Target, a MarR-family DNA-binding transcriptional regulator from Actinomycetes: MGGGESRGSQLLPVLSQLVRFLRELEGPDNPSSVALSVLRLLDDDGPGRVTDLARLTRASQPGMTQLIGRLEKSGLVRRVPDPTDGRGVLVEVTQEGRELRARTYAHYAATLDQLFDRLSPEDGDAILRAVPALVRLAEAGQVGSGGEVGSQPEQLKTSP

Starting binder, a nanobody (VHH): QVQLVESGGGMVQPGGSLRLSCAASGFKFSNSTMSWVRRAPGKGPEWVSVILENGDITSYADSVEGRFTISRDNAKNTLYLQMNSLKPEDTALYYCARTIFLFHGFRIYWGQGTQVTVSS

This is the structural model for those sequences.
């Protein structure tokens, strides 16, 4: 009797170890995960308000203000006037910020590739085939979270 | 401001075909994982198909595999769903969804949906 291990029980220890590994990629010489997320959001979606960036990254508003200040001092972002709100300020990414994020992403991806090189081709392929399913699993976990930039249609909200 | 606008829905007889489109704006479409999600009457959401950023990796729900084809045109910022051999069970509101993976999480953006009705 091997015990009635659920799929969650089998997966959780493995996911915990992978999360620990990814956290170690953040080393003191690399941008924080929140900084990388901010740079990506600004690069992909265009200029954004500090309050929206805090909400989208689940950081406190004071913490995001402090981060944006550090990124601005480093030349990775800049503040610009909000054309739709005379009192508002938007944050936009600079070319240097785009390049830093791209280099950091490439470095982390190459590190993961070295781990894939230690796997059999069959195991590597199995992991890659699972990526779309993992996307769907992550999306299912977010359905009840709310607070999305593009509004979720009422017909989808709170659906089991 | 991220916008996703679906089109191409309508009424069709069983065995027919439709092609859905999703026009995307306000973001770098080529950097996003895109999905089609549907909600049939009385049912929860079903993720129909996913296509990764460069279009090389796709996945389909078992119920539509072999009949539906997801594709993207990154030059036109447009996502497509070719639906062939349609069945009454495919009747649903079909949504375009954008997922962007952040290093410490991810974000999902939704369109308004386009209705597909398959009936005799």
């Amino acid at each position: 009797m091997g015990g009635g291990e659920s799929r969650g029980s089998q997966l959780l220890p493995v996911l915990s170890q992978l999360v620990r590994f990814l956290r170690e990629l953040e080393g003191p010489d690399n941008p924080s995960s929140v900084a990388l997320s901010v740079l990506r959001l600004l690069d992909d979606d265009g200029p954004g308000r500090v309050t929206d960036l805090a909400r989208l990254t689940r950081a406190s508003q004071p913490g995001m203000t402090q981060l944006i200040g550090r990124l601005e001092k480093s030349g990775l972002v800049r503040r610009v006037p909000d054309p739709t709100d005379g009192r508002g300020v938007l944050v936009e990414v600079t070319q240097e910020g785009r390049e830093l994020r791209a280099r950091t992403y490439a470095h982390y991806a190459a590190t993961l590739d070295q781990l894939f090189d230690r796997l059999s081709p069959e195991d590597g392929d199995a992991i890659l085939r699972a990526v779309p399913a993992l996307v769907r699993l992550a999306e299912a976990g977010q359905v009840g979270s709310g607070g999305e930039v593009g509004s979720q249609p009422e017909q989808l909200k709170t659906s089991p | 401001q991220v916008q996703l606008v679906e089109s191409g829905g309508g009424m069709v007889q069983p065995g027919g075909s439709l092609r859905l489109s999703c026009a995307a704006s306000g973001f770098k479409f080529s950097n996003s994982t895109m999905s089609w999600v549907r909600r049939a009457p009385g049912k929860g959401p079903e993720w129909v198909s996913v296509i990764l950023e460069n279009g090389d990796i796709t996945s389909y729900a078992d119920s539509v595999e072999g009949r539906f084809t997801i594709s993207r045109d990154n030059a036109k910022n447009t996502l497509y769903l070719q639906m062939n051999s349609l069945k009454p069970e495919d009747t649903a509101l079909y949504y375009c969804a954008r997922t962007i993976f952040l290093f410490h999480g991810f974000r999902i953006y939704w369109g308004q949906g386009t209705q597909v009705t398959v009936s005799s």

The site is largely helical, taking in target residues Ser33 to Asp45 and Pro132 to Gln142, with loop residues beyond. The binder meets it with all three CDRs and part of its framework. Numbering is sequential along each chain and follows no antibody scheme. Every structure and binding effect here is computed, not measured. Each mutant is built on and compared with the best design so far, called the reference.

Binder Thr99, in CDR3, hydrogen-bonds to target Glu139. What does Thr99→Asn do?

Result: The mutant scores about level with the reference, so Thr99 stays. Asparagine keeps the hydrogen bond and rests against Glu139, suggesting that either small polar side chain serves.

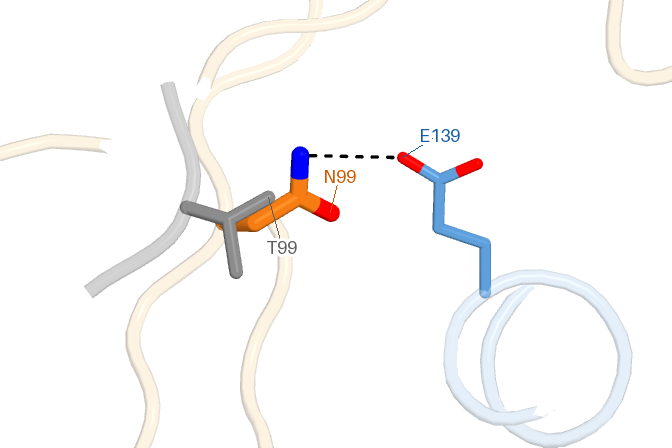
Thr99→Asn beside target Glu139, with the old side chain gray, the new one orange and target residues blue. Throughout, dashed lines are the polar contacts of just the one model drawn; the discussion ignores those that don't recur across predictions.

Binder Phe106, in CDR3, lies against target Ala138, Glu139 and Gln142. How does Phe106→Leu fare?

Result: It scores above the reference and replaces it. Leucine still touches Ala138 and Gln142 but leaves Glu139. A smaller nonpolar group may fit this helix surface more easily.

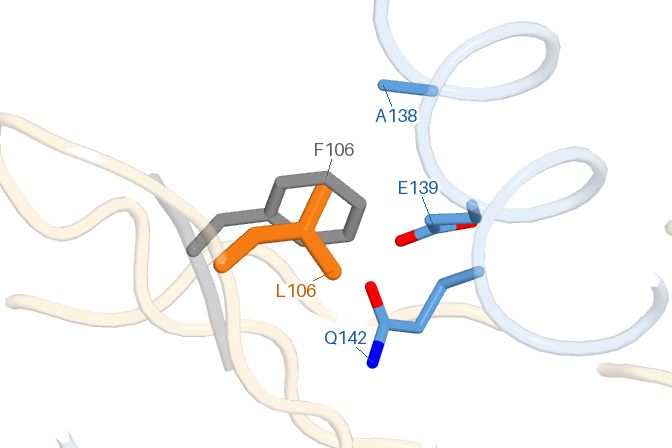
Phe106→Leu with target Ala138, Glu139 and Gln142.

What follows from Thr99→Arg + Arg107→Glu? In CDR3, Thr99 bonds to target Glu139, while Arg107 touches target Leu56 near the like charge of Arg58.

Result: The mutant scores far below the reference and is dropped. Although both new charges look complementary to the target, the binder cannot be placed reliably, and neither change can be blamed alone.

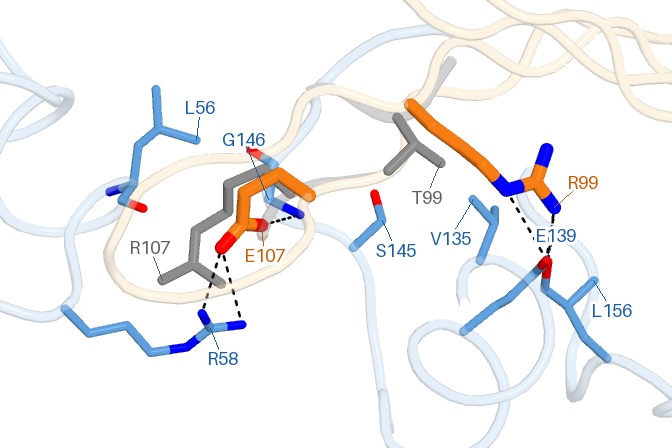
Thr99→Arg + Arg107→Glu, with target residues including Leu56, Arg58 and Glu139.

Binder Thr33, in CDR1, only grazes target Val135 and Glu139. What comes of Thr33→Ile?

Result: The modelled interaction is essentially unchanged, and Thr33 remains. Isoleucine settles against Val135 and binder Phe101 reaches target Ala138, but this extra nonpolar contact brings no evident benefit.

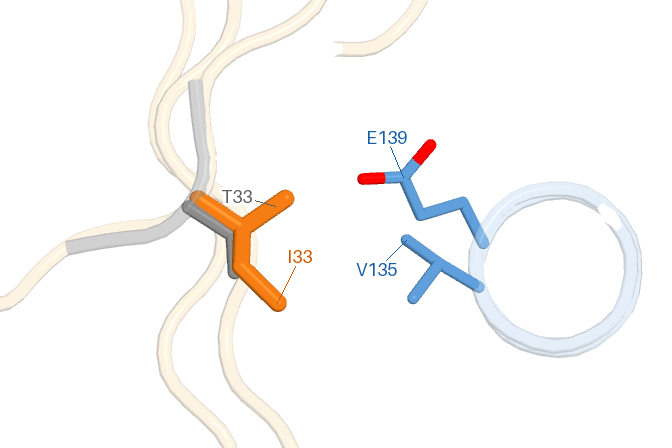
Thr33→Ile with target Val135 and Glu139.

Binder Ser59, in CDR2, touches target Pro132 and hydrogen-bonds to Arg136. How does Ser59→Trp compare?

Result: It roughly ties with the reference and is not adopted. Tryptophan lies against both residues, and binder Leu102 gains contact with target Arg40. The added packing may just offset the lost hydrogen bond.

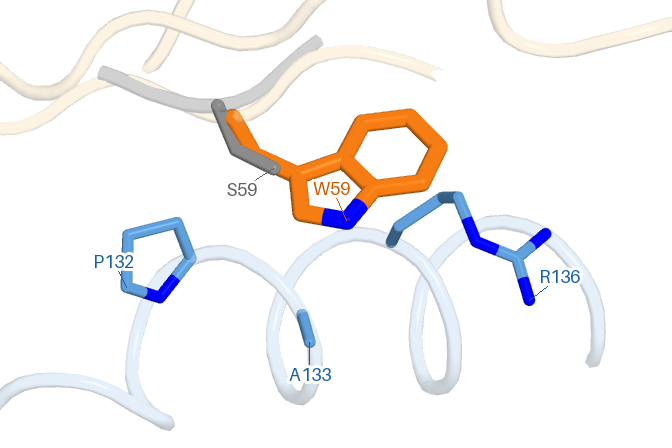
Ser59→Trp with target Pro132, Ala133 and Arg136.

What about Ser59→Arg + Leu102→Tyr? Binder Ser59 meets target Pro132 and Arg136, and Leu102, in CDR3, rests on target Ser37 and Leu41.

Result: This pair is far inferior by the score and is discarded. No dependable complex emerges. Repulsion from Arg136 or crowding by tyrosine could be responsible, but both are conjecture.

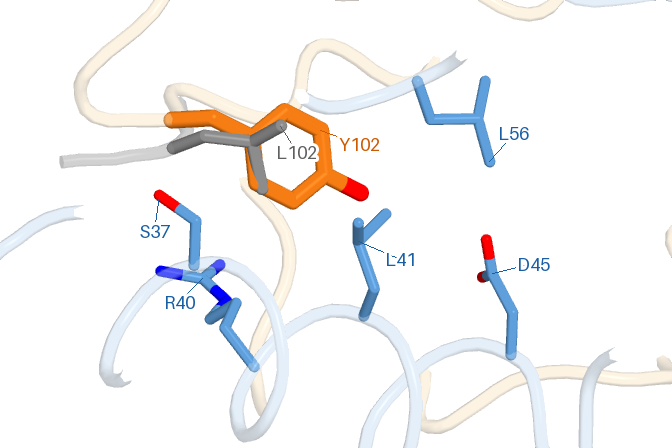
Leu102→Tyr, with target residues including Ser37, Arg40 and Leu41.

Binder Ile57, in CDR2, touches target Pro132, and Ile100, in CDR3, touches target Arg40. What is the effect of Ile57→Arg + Ile100→Leu?

Result: The modelled interaction gets stronger, and both changes enter the reference. Arg57 adds target Leu128, while Leu100 adds target Leu41. Binder Arg39 also bonds to the backbone of target Leu156, and binder Leu102 meets Arg40. Broader packing may explain the gain, though this mutant cannot apportion it.

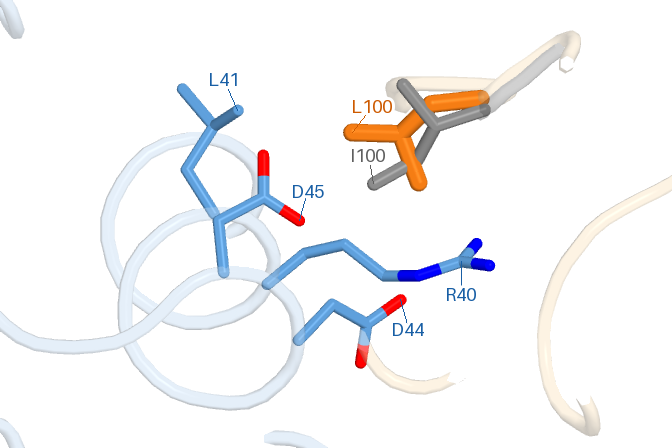
Ile100→Leu with target Arg40, Leu41, Asp44 and Asp45.

Binder Arg107 contacts target Leu56, close to the target's positive Arg55 and Arg58. What happens with Arg107→Tyr?

Result: The mutant scores far below the reference, with no trustworthy bound arrangement, so Arg107 stays. The contacts do not explain why arginine is preferred among like charges.

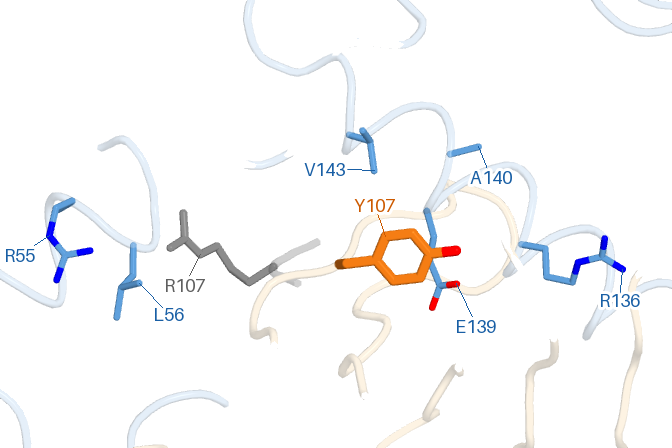
Arg107→Tyr overlaid on the reference pose, with target residues including Arg55 and Leu56.

In CDR1, Phe27 skims target Asp44 and Asp45, and Ser35 hydrogen-bonds to target Glu139. Where does Phe27→Asn + Ser35→Lys rank?

Result: It is inferior by the score and is set aside. Lys35 forms a salt bridge with Glu139, but Asn27 has no stable contact, and binder Lys28 and Asn31 lose hydrogen bonds to Asp44. Binder Arg98 gains a salt bridge to Asp44 while nearing the positive target Arg40. Disturbing CDR1 may outweigh the new charge pairs.

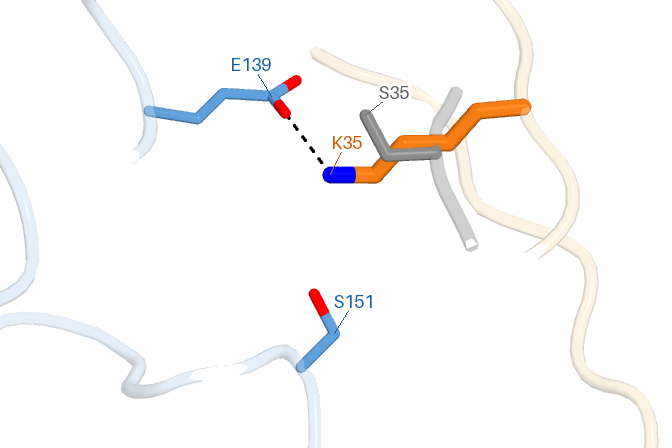
Ser35→Lys with target Glu139 and Ser151.

Binder Leu100 sits against target Arg40 and Leu41. What does the reversal Leu100→Ile show?

Result: There is little difference by the score, and Leu100 is retained. Isoleucine loses Leu41, and the contacts recently gained by binder Arg39 and Leu102 disappear. This points to Arg57 as the main source of the earlier gain, perhaps through its longer reach.

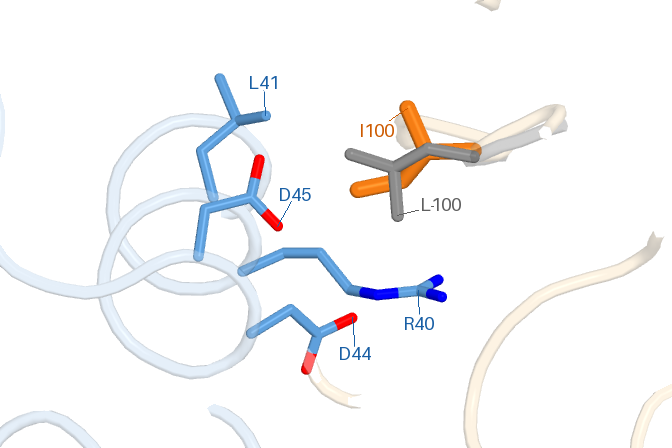
Leu100→Ile with target Arg40, Leu41, Asp44 and Asp45.

Binder Phe103, in CDR3, nestles among target Ser33, Leu36 and Tyr108, its backbone bonded to Ser37. How does Phe103→Tyr do?

Result: It scores on a par with the reference, which keeps Phe103. Tyrosine preserves those contacts and adds a hydrogen bond to target Arg101. That bond may only repay the cost of taking the hydroxyl out of water.

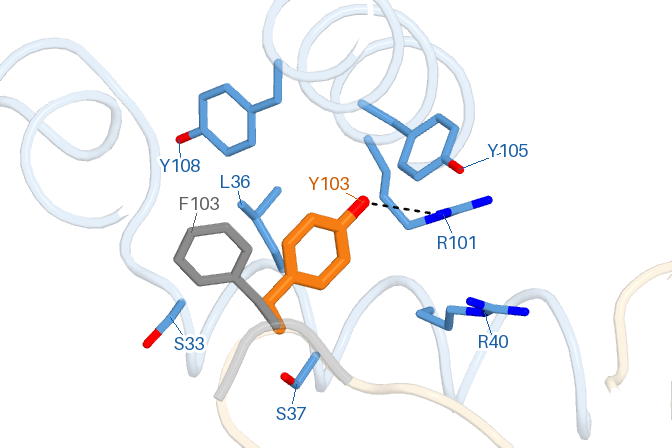
Phe103→Tyr, with target residues including Ser33, Leu36, Arg101 and Tyr108.

Binder Tyr109, in CDR3, lightly brushes target Leu41, Asp45 and Leu56. What does Tyr109→Val bring?

Result: The modelled interaction gets weaker, so Tyr109 stays. Valine makes no lasting contact, and binder Arg39 loses its bond to target Leu156. The ring may help support CDR3, since its direct contacts explain little.

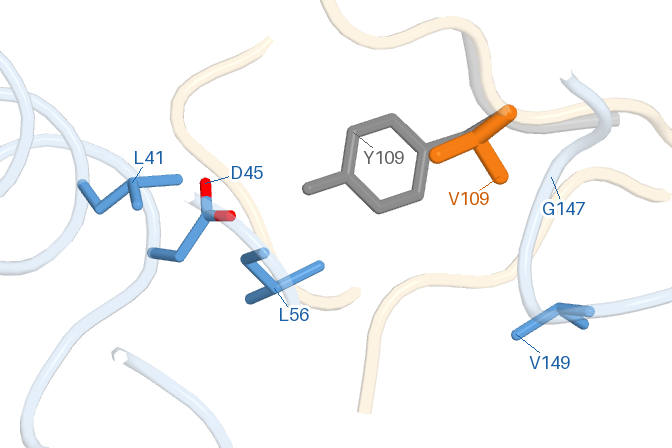
Tyr109→Val, with target residues including Leu41, Asp45 and Leu56.

How does Leu52→Glu + Phe101→Leu turn out? Leu52, in CDR2, covers target Val131 and Pro132. Phe101, in CDR3, touches target Val135 and bonds through its backbone to target Arg40.

Result: Far inferior by the score, the mutant is rejected. The binder shifts, Glu52 finds no steady partner, and Leu101 keeps Val135 but loses the Arg40 bond. Binder Ser35 and Trp47 also lose their bonds to target Glu139. A charge facing a nonpolar patch is a plausible cause, though losing the ring may contribute.

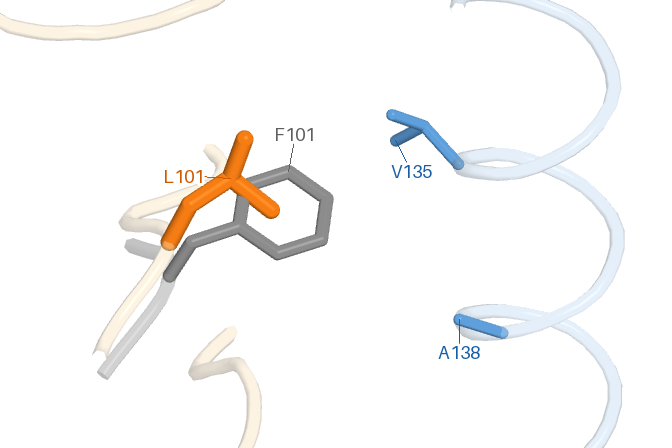
Phe101→Leu with target Val135 and Ala138.

Binder Ser35 bonds to target Glu139, while binder Tyr109 just reaches target Leu41, Asp45 and Leu56. What of Ser35→Asn + Tyr109→His?

Result: The modelled interaction holds about steady, and the reference stands. Asn35 maintains the hydrogen bond and His109 grazes Asp45. A small polar group and a flat ring may preserve what these positions need.

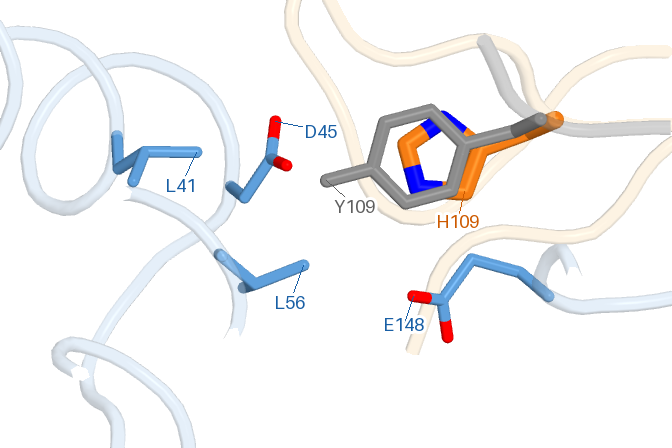
Tyr109→His with target Leu41, Asp45, Leu56 and Glu148.

Binder Leu102 contacts target Ser37, Arg40 and Leu41, and binder Phe103 contacts target Ser33, Leu36 and Tyr108. What happens with Leu102→His + Phe103→Leu?

Result: The pair scores below the reference and is not kept. His102 bonds to Ser37 and reaches target Thr57 but leaves Arg40, while Leu103 trades target Tyr108 for Tyr105. Binder Lys28 and Asn31 lose their bonds to target Asp44. Reduced nonpolar bulk may seat the loops less well, through either change or both.

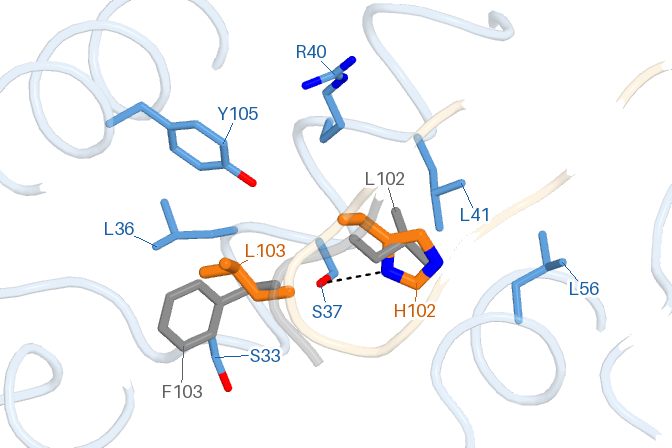
Leu102→His + Phe103→Leu, with target residues including Leu36, Ser37, Leu41 and Tyr105.

Binder Ser59 still touches target Pro132 and bonds to Arg136. What does Ser59→Trp do in the present reference?

Result: The mutant is superior by the score and becomes the reference. Tryptophan spans target Pro132, Ala133 and Arg136, although binder Ser35 and Tyr60 lose hydrogen bonds to target Glu139 and Arg136, respectively. The same change is neutral without Arg57 and Leu100, so nearby Arg57 may help the ring settle along the helix.

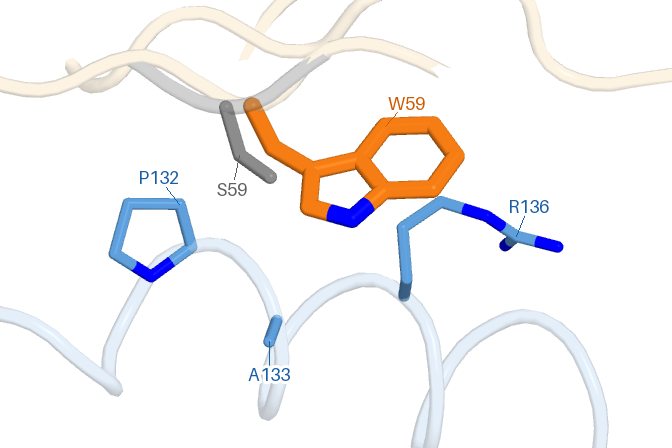
Ser59→Trp with target Pro132, Ala133 and Arg136.

The best design carries Ile57→Arg + Ser59→Trp + Ile100→Leu + Phe106→Leu. It scores far above the start, and its interface is predicted with confidence.

Its sequence: QVQLVESGGGMVQPGGSLRLSCAASGFKFSNSTMSWVRRAPGKGPEWVSVILENGDRTWYADSVEGRFTISRDNAKNTLYLQMNSLKPEDTALYYCARTLFLFHGLRIYWGQGTQVTVSS

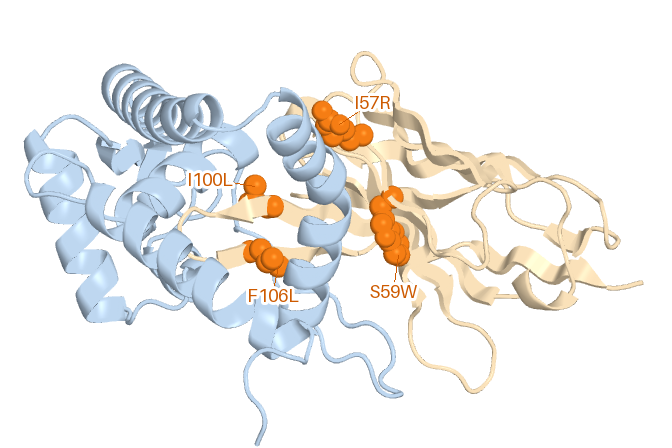
The whole final complex, with the target pale blue, the binder pale orange and side chains that differ from the start as orange spheres.

What does this target want from a binder?

The predictions favor nonpolar cover on both helical stretches. Binder Leu52, Arg57, Trp59 and Phe101 line target Leu128 to Arg136, with leucine preferred to phenylalanine at binder position 106. Against target Ser33 to Leu41, they favor leucine or isoleucine at binder position 100, leucine at 102 and an aromatic ring at 103. Polar contacts surround this packing: binder Lys28, Asn31 and Arg98 meet target Asp43 to Asp45, while binder Trp47 and a small polar residue at 99 bond to target Glu139.

They also favor keeping binder Arg107 and a ring at 109, however modest their contacts look. New charges at binder positions 35, 52, 59 and 99 are best avoided, although each is seen only alongside another change. An extra hydrogen bond or salt bridge does not ensure stronger predicted binding, and a neutral change can merit another try once its neighbors differ.